# Nanobody design review: side-chain swaps against a phage protein

Target, a phage protein or one domain of it: MAKRKYKSDKFQVRRINREWWVLEKDLESNCYLKHEQVATKTLANNYADDYIEQYYMNLYIQEQLKKPETV

Starting nanobody (VHH): QVQLVESGGGLVQAGGSLRLSCAVSGRTSSIAIMGWFRQAPGKEREFVAGINWGSGTTYVADSAKGRFTISRDNAKNSVYLQMDSLKPEDTALYYCAALVRRSDSYYSYDDTDNYWGQGTQVTVSS

Here is the predicted structure of the unmutated complex.
């Protein structure tokens, strides 16, 4: 049984109108916005963890390309 | 603290293959991301490939997609970059890099440290 691997508030899973949704936190408004509809709670939790991983990977890449190593 | 040591670079003909290795030591249990970056003379550093340490999910830059494969060996605490169908444009100094968490409970980049290897040269002749 899949469960959430990461404790992050960037993505949440909620049931809205009898459908499961992955929500993404909007940093400007601090509100959760619909990101992706998913068939089951288990799939939604897996997707949320995948989105957290993708989010961290993207930010990591961006930060490394903006900060050249200098001593 | 984490130490990264690259190896496997060298001179190869266009169309050839190389496998880069990155040996990781130290506090390896806190690694969040491992990646390969490269920088050619006179050019900006660019992302090549990355791997999420926990899940094993890989990410490859568009310029390398279909040609390069990132992988890991958790038993050896090592990350590999298999480079196939090499082109002269792939000539660069290749760096292994790691993002290491200060605590497993943090969600932000401000709670991580970055580590870099010294680089290994890859030269692809036409």
């Amino acid at each position: 049984m899949a469960k959430r691997k990461y404790k992050s508030d960037k993505f949440q899973v909620r049931r809205i109108n009898r459908e499961w949704w992955v929500l993404e936190k909007d940093l400007e408004s601090n509100c959760y916005l619909k990101h992706e509809q998913v068939a089951t709670k288990t799939l939604a939790n897996n997707y949320a963890d995948d989105y957290i991983e993708q989010y961290y990977m993207n930010l990591y890449i961006q930060e490394q390309l903006k900060k050249p190593e200098t001593v | 603290q984490v130490q990264l040591v690259e190896s496997g670079g060298g001179l190869v003909q266009a169309g050839g293959s190389l496998r880069l290795s990155c040996a990781v030591s130290g506090r390896t249990s806190s690694i969040a991301i491992m990646g390969w970056f490269r920088q050619a003379p006179g050019k900006e550093r660019e992302f090549v490939a990355g791997i999420n340490w926990g899940s094993g999910t890989t990410y490859v830059a568009d310029s390398a997609k279909g040609r390069f494969t990132i992988s890991r060996d958790n038993a050896k605490n090592s990350v590999y970059l298999q480079m196939d169908s090499l082109k002269p444009e792939d000539t660069a100094l290749y760096y292994c890099a790691a993002l290491v968490r200060r605590s497993d409970s943090y969600y932000s980049y401000d709670d991580t440290d970055n580590y870099w290897g010294q680089g290994t040269q890859v030269t692809v002749s036409s």

The site spans a helical stretch of the target, from Ile52 to Leu65, and a loop from Lys5 to Asp9. The starting nanobody meets the helix with all three CDRs and with framework residues Phe37, Arg45, Phe47 and Trp116. Numbering is sequential along each chain and follows no antibody scheme.

All structures and binding effects here are computed, not measured. Each variant is built on, and compared with, the baseline: the best design up to that point.

## p.Asn52Trp + p.Ser55Tyr

Predicted binding is stronger with these CDR2 swaps, and both enter the baseline. Asn52 touches only target Glu53, whereas Trp52 lies against Tyr6, Glu53 and Tyr56 and hydrogen-bonds to the Glu53 backbone. Position 55 trades its hydrogen bond to Glu53 for contact with target Lys5 and Tyr6, while binder Thr57 picks up a bond to Glu53. The larger rings probably help by bridging helix and loop.

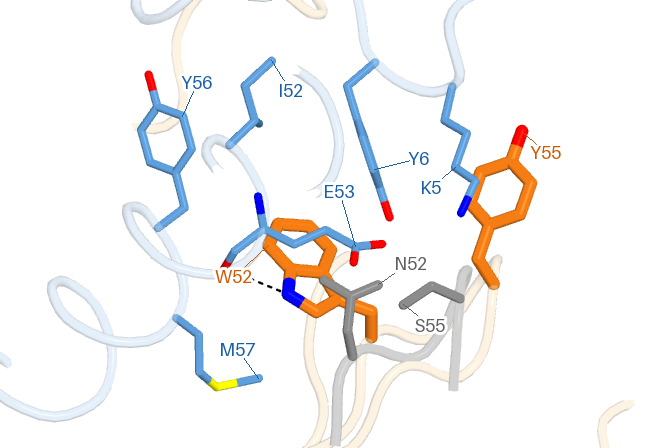
p.Asn52Trp + p.Ser55Tyr beside target Lys5, Tyr6, Glu53 and Tyr56, with old side chains gray, new ones orange and target residues blue. The close-ups each come from a single predicted structure, whose polar contacts are dashed; a bond that most other predictions lack is treated as absent in the text.

## p.Tyr55Glu + p.Tyr107Glu

This pair makes predicted binding far weaker, and no reliable complex emerges. In the baseline, Tyr55 rests on target Lys5 and Tyr6, while CDR3 Tyr107 contacts Lys7 and Ser8 and pairs backbones with Lys7. Glutamate might seem suited to these lysines, but lost aromatic surface may outweigh any charge attraction.

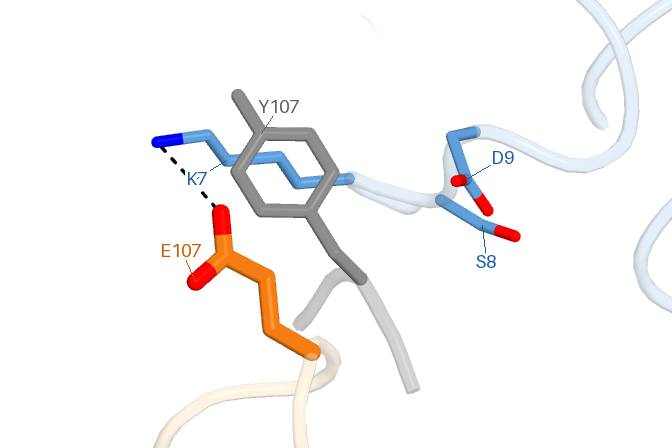
p.Tyr107Glu beside target Lys7, Ser8 and Asp9.

## p.Tyr59Asn + p.Ala97Met

Predicted binding is much weaker, with no dependable placement on the target. CDR2 Tyr59 covers target Gln54 and Met57 and bonds to the Gln54 backbone; CDR3 Ala97 only grazes Tyr60. Asparagine may cover too little, or methionine may crowd the interface, and this variant cannot separate the two.

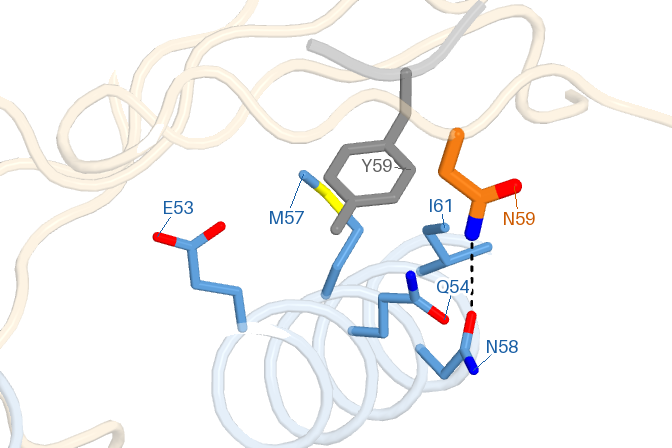
p.Tyr59Asn beside target Glu53, Gln54 and Met57.

## p.Ile33Tyr

On its own, this CDR1 swap leaves predicted binding far weaker and the pose uncertain. Ile33 sits against target Met57 and Tyr60. That hydrophobic spot appears to suit a compact, branched side chain better than a long ring with a hydroxyl.

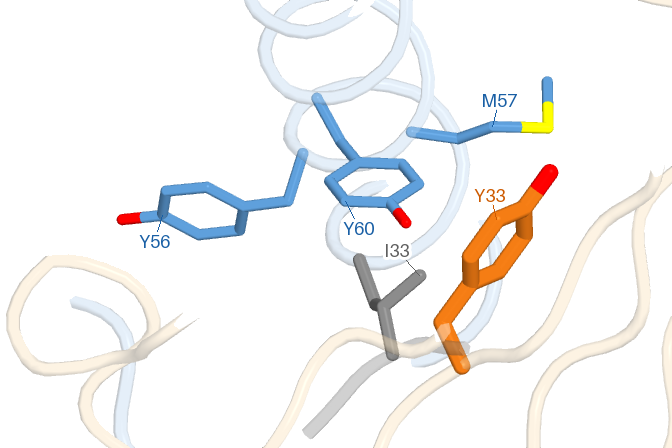
p.Ile33Tyr beside target Tyr56, Met57 and Tyr60.

## p.Ile33Met + p.Tyr106Ser

The result is much weaker predicted binding, again without a trustworthy pose. Methionine keeps position 33 hydrophobic but may fit target Met57 and Tyr60 less snugly. CDR3 Tyr106 only brushes Lys7 and Ser8, yet it could support its own loop, so either swap may be responsible.

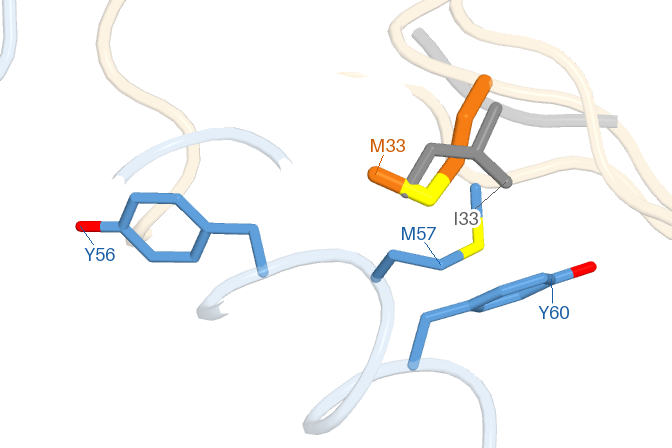
p.Ile33Met beside target Tyr56, Met57 and Tyr60.

## p.Ile51Leu + p.Tyr59Phe

Together these CDR2 swaps give stronger predicted binding, and both are carried forward. Position 51 stays marginal to target Met57. Phe59 gives up the hydrogen bond to the Gln54 backbone, keeps contact with Gln54 and Met57, and adds Glu53. The hydroxyl thus seems dispensable, though neither swap can be credited alone.

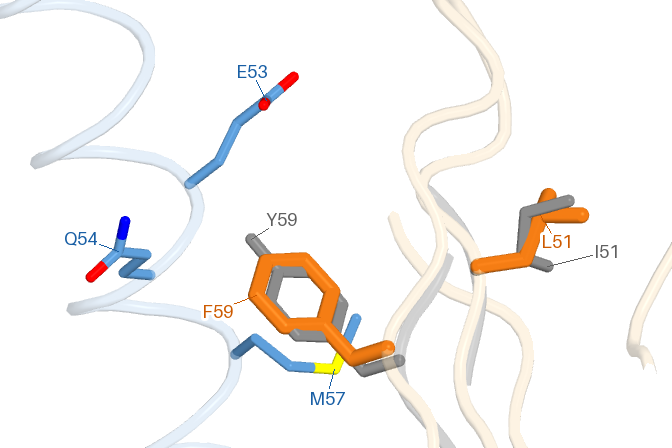
p.Ile51Leu + p.Tyr59Phe beside target Glu53, Gln54 and Met57.

## p.Phe59Ser

Predicted binding becomes far weaker. Phe59 spans target Glu53, Gln54 and Met57, while serine hardly reaches even Met57. Elsewhere, binder Arg45 loses Leu65 and Tyr106 gains Lys7. The likely cost is leaving this part of the helix uncovered.

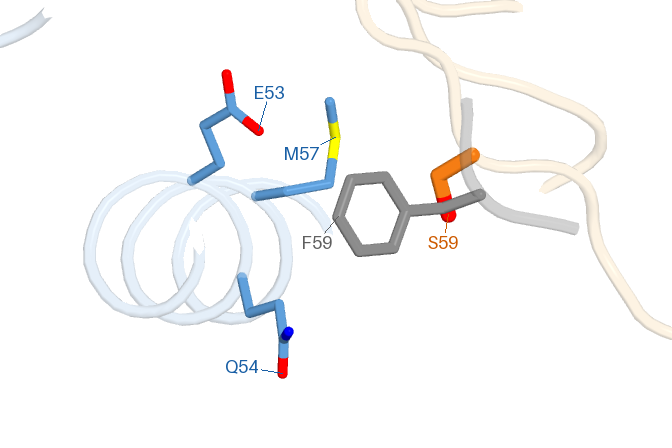
p.Phe59Ser beside target Glu53, Gln54 and Met57.

## p.Trp52Asn + p.Tyr55Ser

Restoring these two starting residues yields much weaker predicted binding. Asn52 hydrogen-bonds to target Tyr6 and Ser55 to Glu53, but the rings' contacts with Lys5 and Tyr56 disappear, and binder Thr57 and Phe59 no longer rest against Glu53. CDR3 gains contacts with the target loop, yet neither these nor the new bonds seem to replace the aromatic packing.

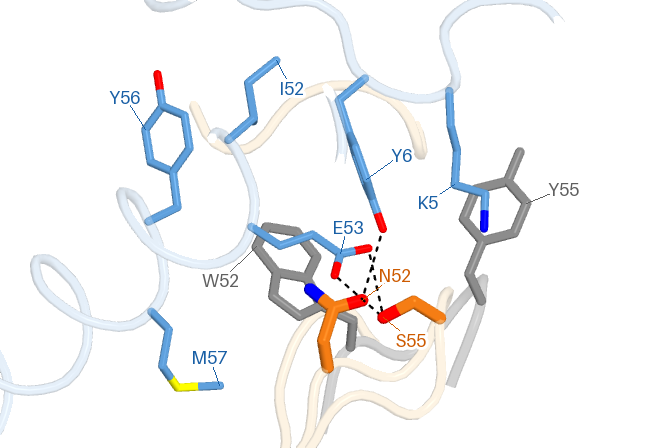
p.Trp52Asn + p.Tyr55Ser beside target Lys5, Tyr6, Glu53 and Tyr56.

## p.Leu99Ile

This conservative CDR3 swap makes predicted binding weaker. Both isomers lie against target Tyr60, and binder Tyr106 even gains contact with Lys7, Ser8 and Asp9. The contacts do not explain the loss; branching nearer the backbone may fit less well.

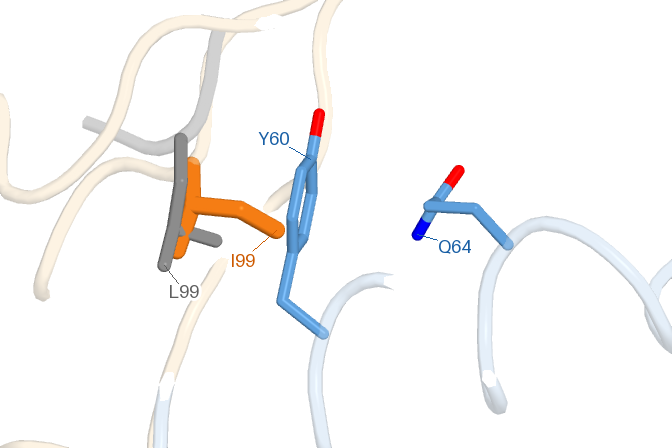
p.Leu99Ile beside target Tyr60 and Gln64.

## p.Tyr109Ser

Predicted binding is essentially unchanged, and the baseline keeps its tyrosine. In that model CDR3 Tyr109 touches target Glu63, whereas serine makes no consistent contact. The ring apparently contributes little in this setting.

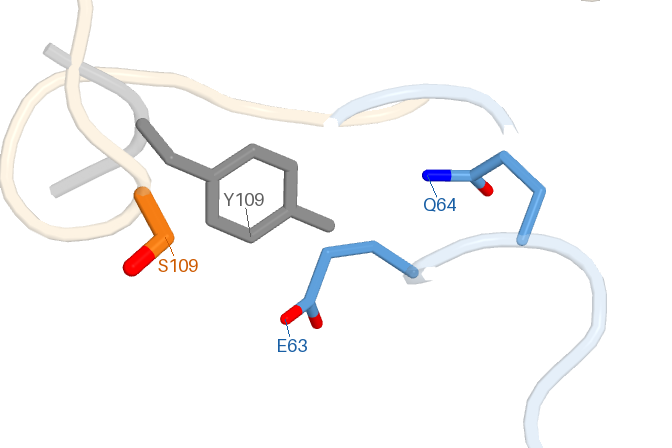
p.Tyr109Ser beside target Glu63 and Gln64.

## p.Asn114His

Histidine at this CDR3 position gives weaker predicted binding. Like asparagine, it hydrogen-bonds to target Gln64, and it adds packing against Tyr60, Glu63 and Gln64. The extra contact leaves the decline unexplained, although a small amide may be easier to accommodate.

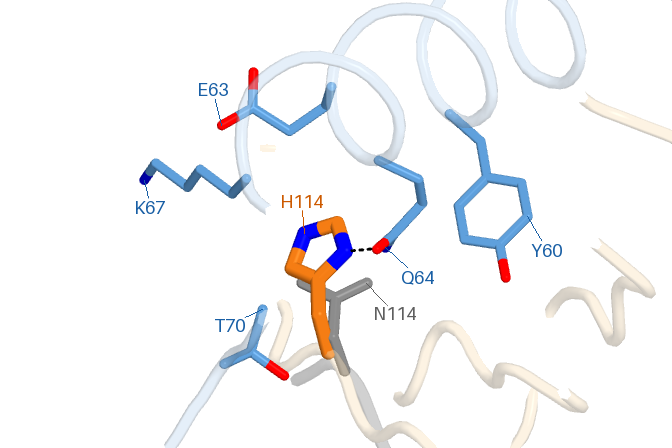
p.Asn114His beside target Tyr60, Glu63 and Gln64.

## p.Thr57Leu + p.Leu99Tyr

Predicted binding is far weaker for this pair. In CDR2, Leu57 still touches target Glu53 but cannot supply threonine's hydrogen bond. Tyr99 keeps Tyr60 and bonds to Glu63, and further bonds appear from binder Gly35 and Ala97 to Tyr60 and from Asp110 to Tyr56. A nonpolar group beside the Glu53 carboxylate, or a poorer fit at 99, could outweigh those gains.

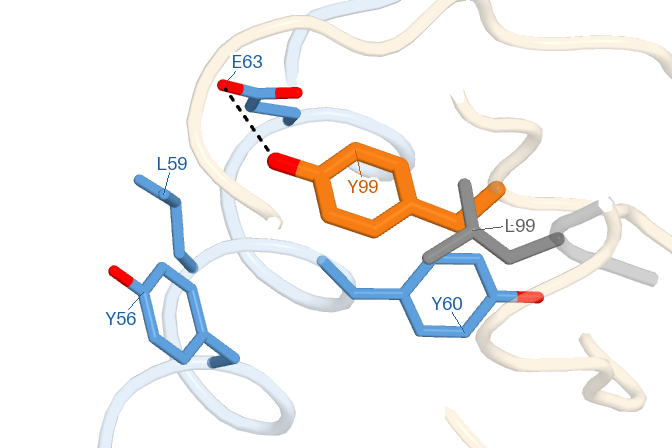
p.Leu99Tyr beside target Tyr56, Tyr60 and Glu63.

## p.Trp52Asn

With Tyr55 left in place, this reversion makes predicted binding much weaker, and the model finds no convincing pose. Position 52 therefore matters in its own right. Asparagine presumably cannot stand in for an indole that spans target Tyr6, Glu53 and Tyr56 while bonding to the helix backbone.

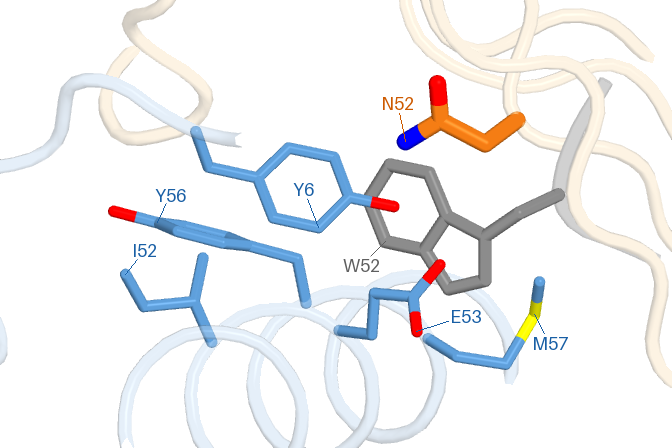
p.Trp52Asn beside target Tyr6, Glu53 and Tyr56.

## p.Phe59Trp

The larger ring brings far weaker predicted binding. Trp59 retains target Gln54 and Met57 but loses phenylalanine's contact with Glu53. Taken with the serine result, this suggests that the position needs a particular size and shape, which a single six-membered ring provides.

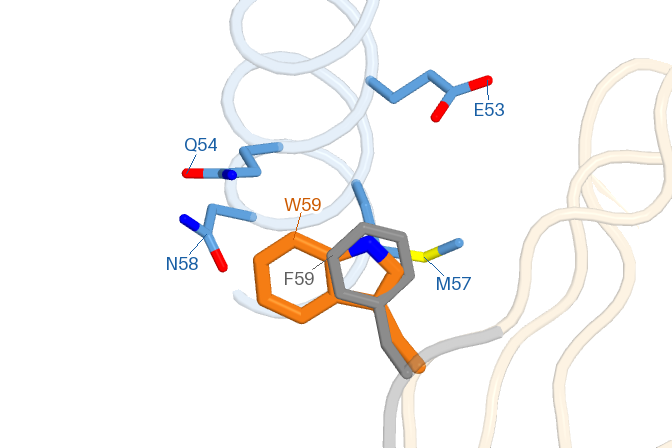
p.Phe59Trp beside target Glu53, Gln54 and Met57.

## p.Tyr107Arg + p.Asn114Ile

These CDR3 swaps leave predicted binding much weaker and the complex poorly defined. In the current baseline, Tyr107 lies against target Tyr6 and Tyr56, and Asn114 bonds to Gln64. Arginine brings positive charge toward a lysine-bearing loop, and isoleucine cannot make the side-chain bond. Either could be the cause.

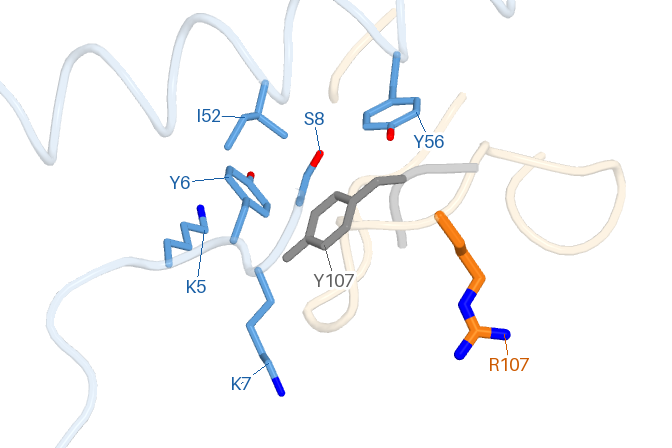
p.Tyr107Arg beside target Lys5, Tyr6, Lys7 and Tyr56.

## p.Tyr107Asn

Predicted binding is stronger, and the swap joins the baseline. Position 107 gives up ring contacts with target Tyr6 and Tyr56. Asn107 instead pairs backbones with Lys7 and hydrogen-bonds to both the backbone and side chain of Asp9. Binder Tyr106 settles against Lys7 and bonds to the Ser8 backbone, while the Ala98 backbone bonds to Tyr60. A small, neutral amide probably lets CDR3 align closely with the target loop.

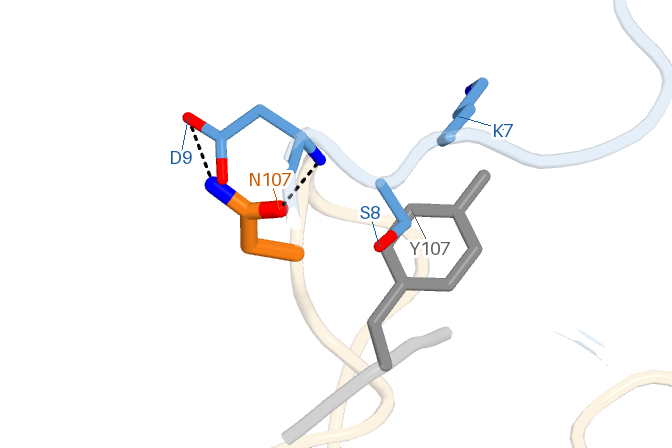
p.Tyr107Asn beside target Lys7, Ser8 and Asp9, with the old binder laid onto the new pose.

## The resulting design and what the target favors

The best design carries p.Ile51Leu + p.Asn52Trp + p.Ser55Tyr + p.Tyr59Phe + p.Tyr107Asn. Its predicted binding is far stronger than that of the starting nanobody, and its interface is modelled with confidence.

Final sequence: QVQLVESGGGLVQAGGSLRLSCAVSGRTSSIAIMGWFRQAPGKEREFVAGLWWGYGTTFVADSAKGRFTISRDNAKNSVYLQMDSLKPEDTALYYCAALVRRSDSYNSYDDTDNYWGQGTQVTVSS

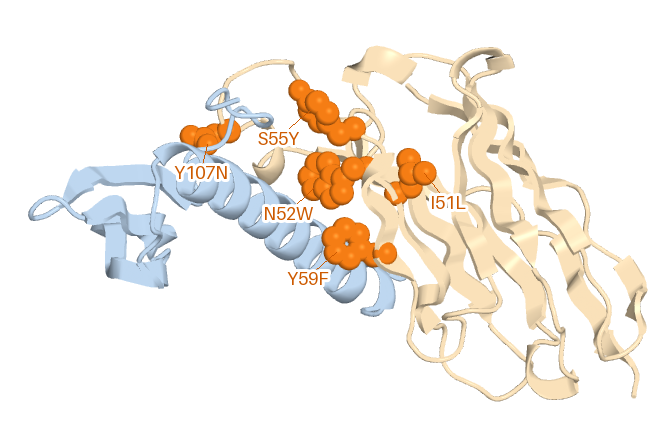
The whole final complex, with the target pale blue, the binder pale orange and side chains that differ from the start as orange spheres.

The predictions favor aromatic coverage by CDR2 where the target's helix and loop meet. Trp52, spanning target Tyr6, Glu53 and Tyr56, has direct support, as does Phe59 over Glu53, Gln54 and Met57. Tyr55 beside Lys5 and Tyr6 is supported only in combination, and Thr57 supplies a polar partner for Glu53.

Further along the helix, the models favor aliphatic side chains of the existing shapes: Ile33 against target Met57 and Tyr60, and Leu99 against Tyr60. Asn114 offers Gln64 a small hydrogen-bonding partner. Framework Phe37, Arg45, Phe47 and Trp116 contact the Tyr60 to Leu65 region, though no variant tests them.

At the target loop, the predictions favor neutral Asn107 bonding to Lys7 and Asp9. Binder Tyr106 lies alongside, and Asp104 forms a salt bridge with Lys7 in the final model. Position 109 tolerates serine, but that test precedes Asn107, and the final Tyr109 touches target Tyr6, Ser8 and Tyr56.

The predictions argue against asparagine at 52, serine or tryptophan at 59, tyrosine at 33, isoleucine at 99 and histidine at 114. Charged residues at 55 and 107 also fare poorly, though only in paired swaps. Added contacts alone are an unreliable guide on this target, where the models appear to reward side chains that fit their site.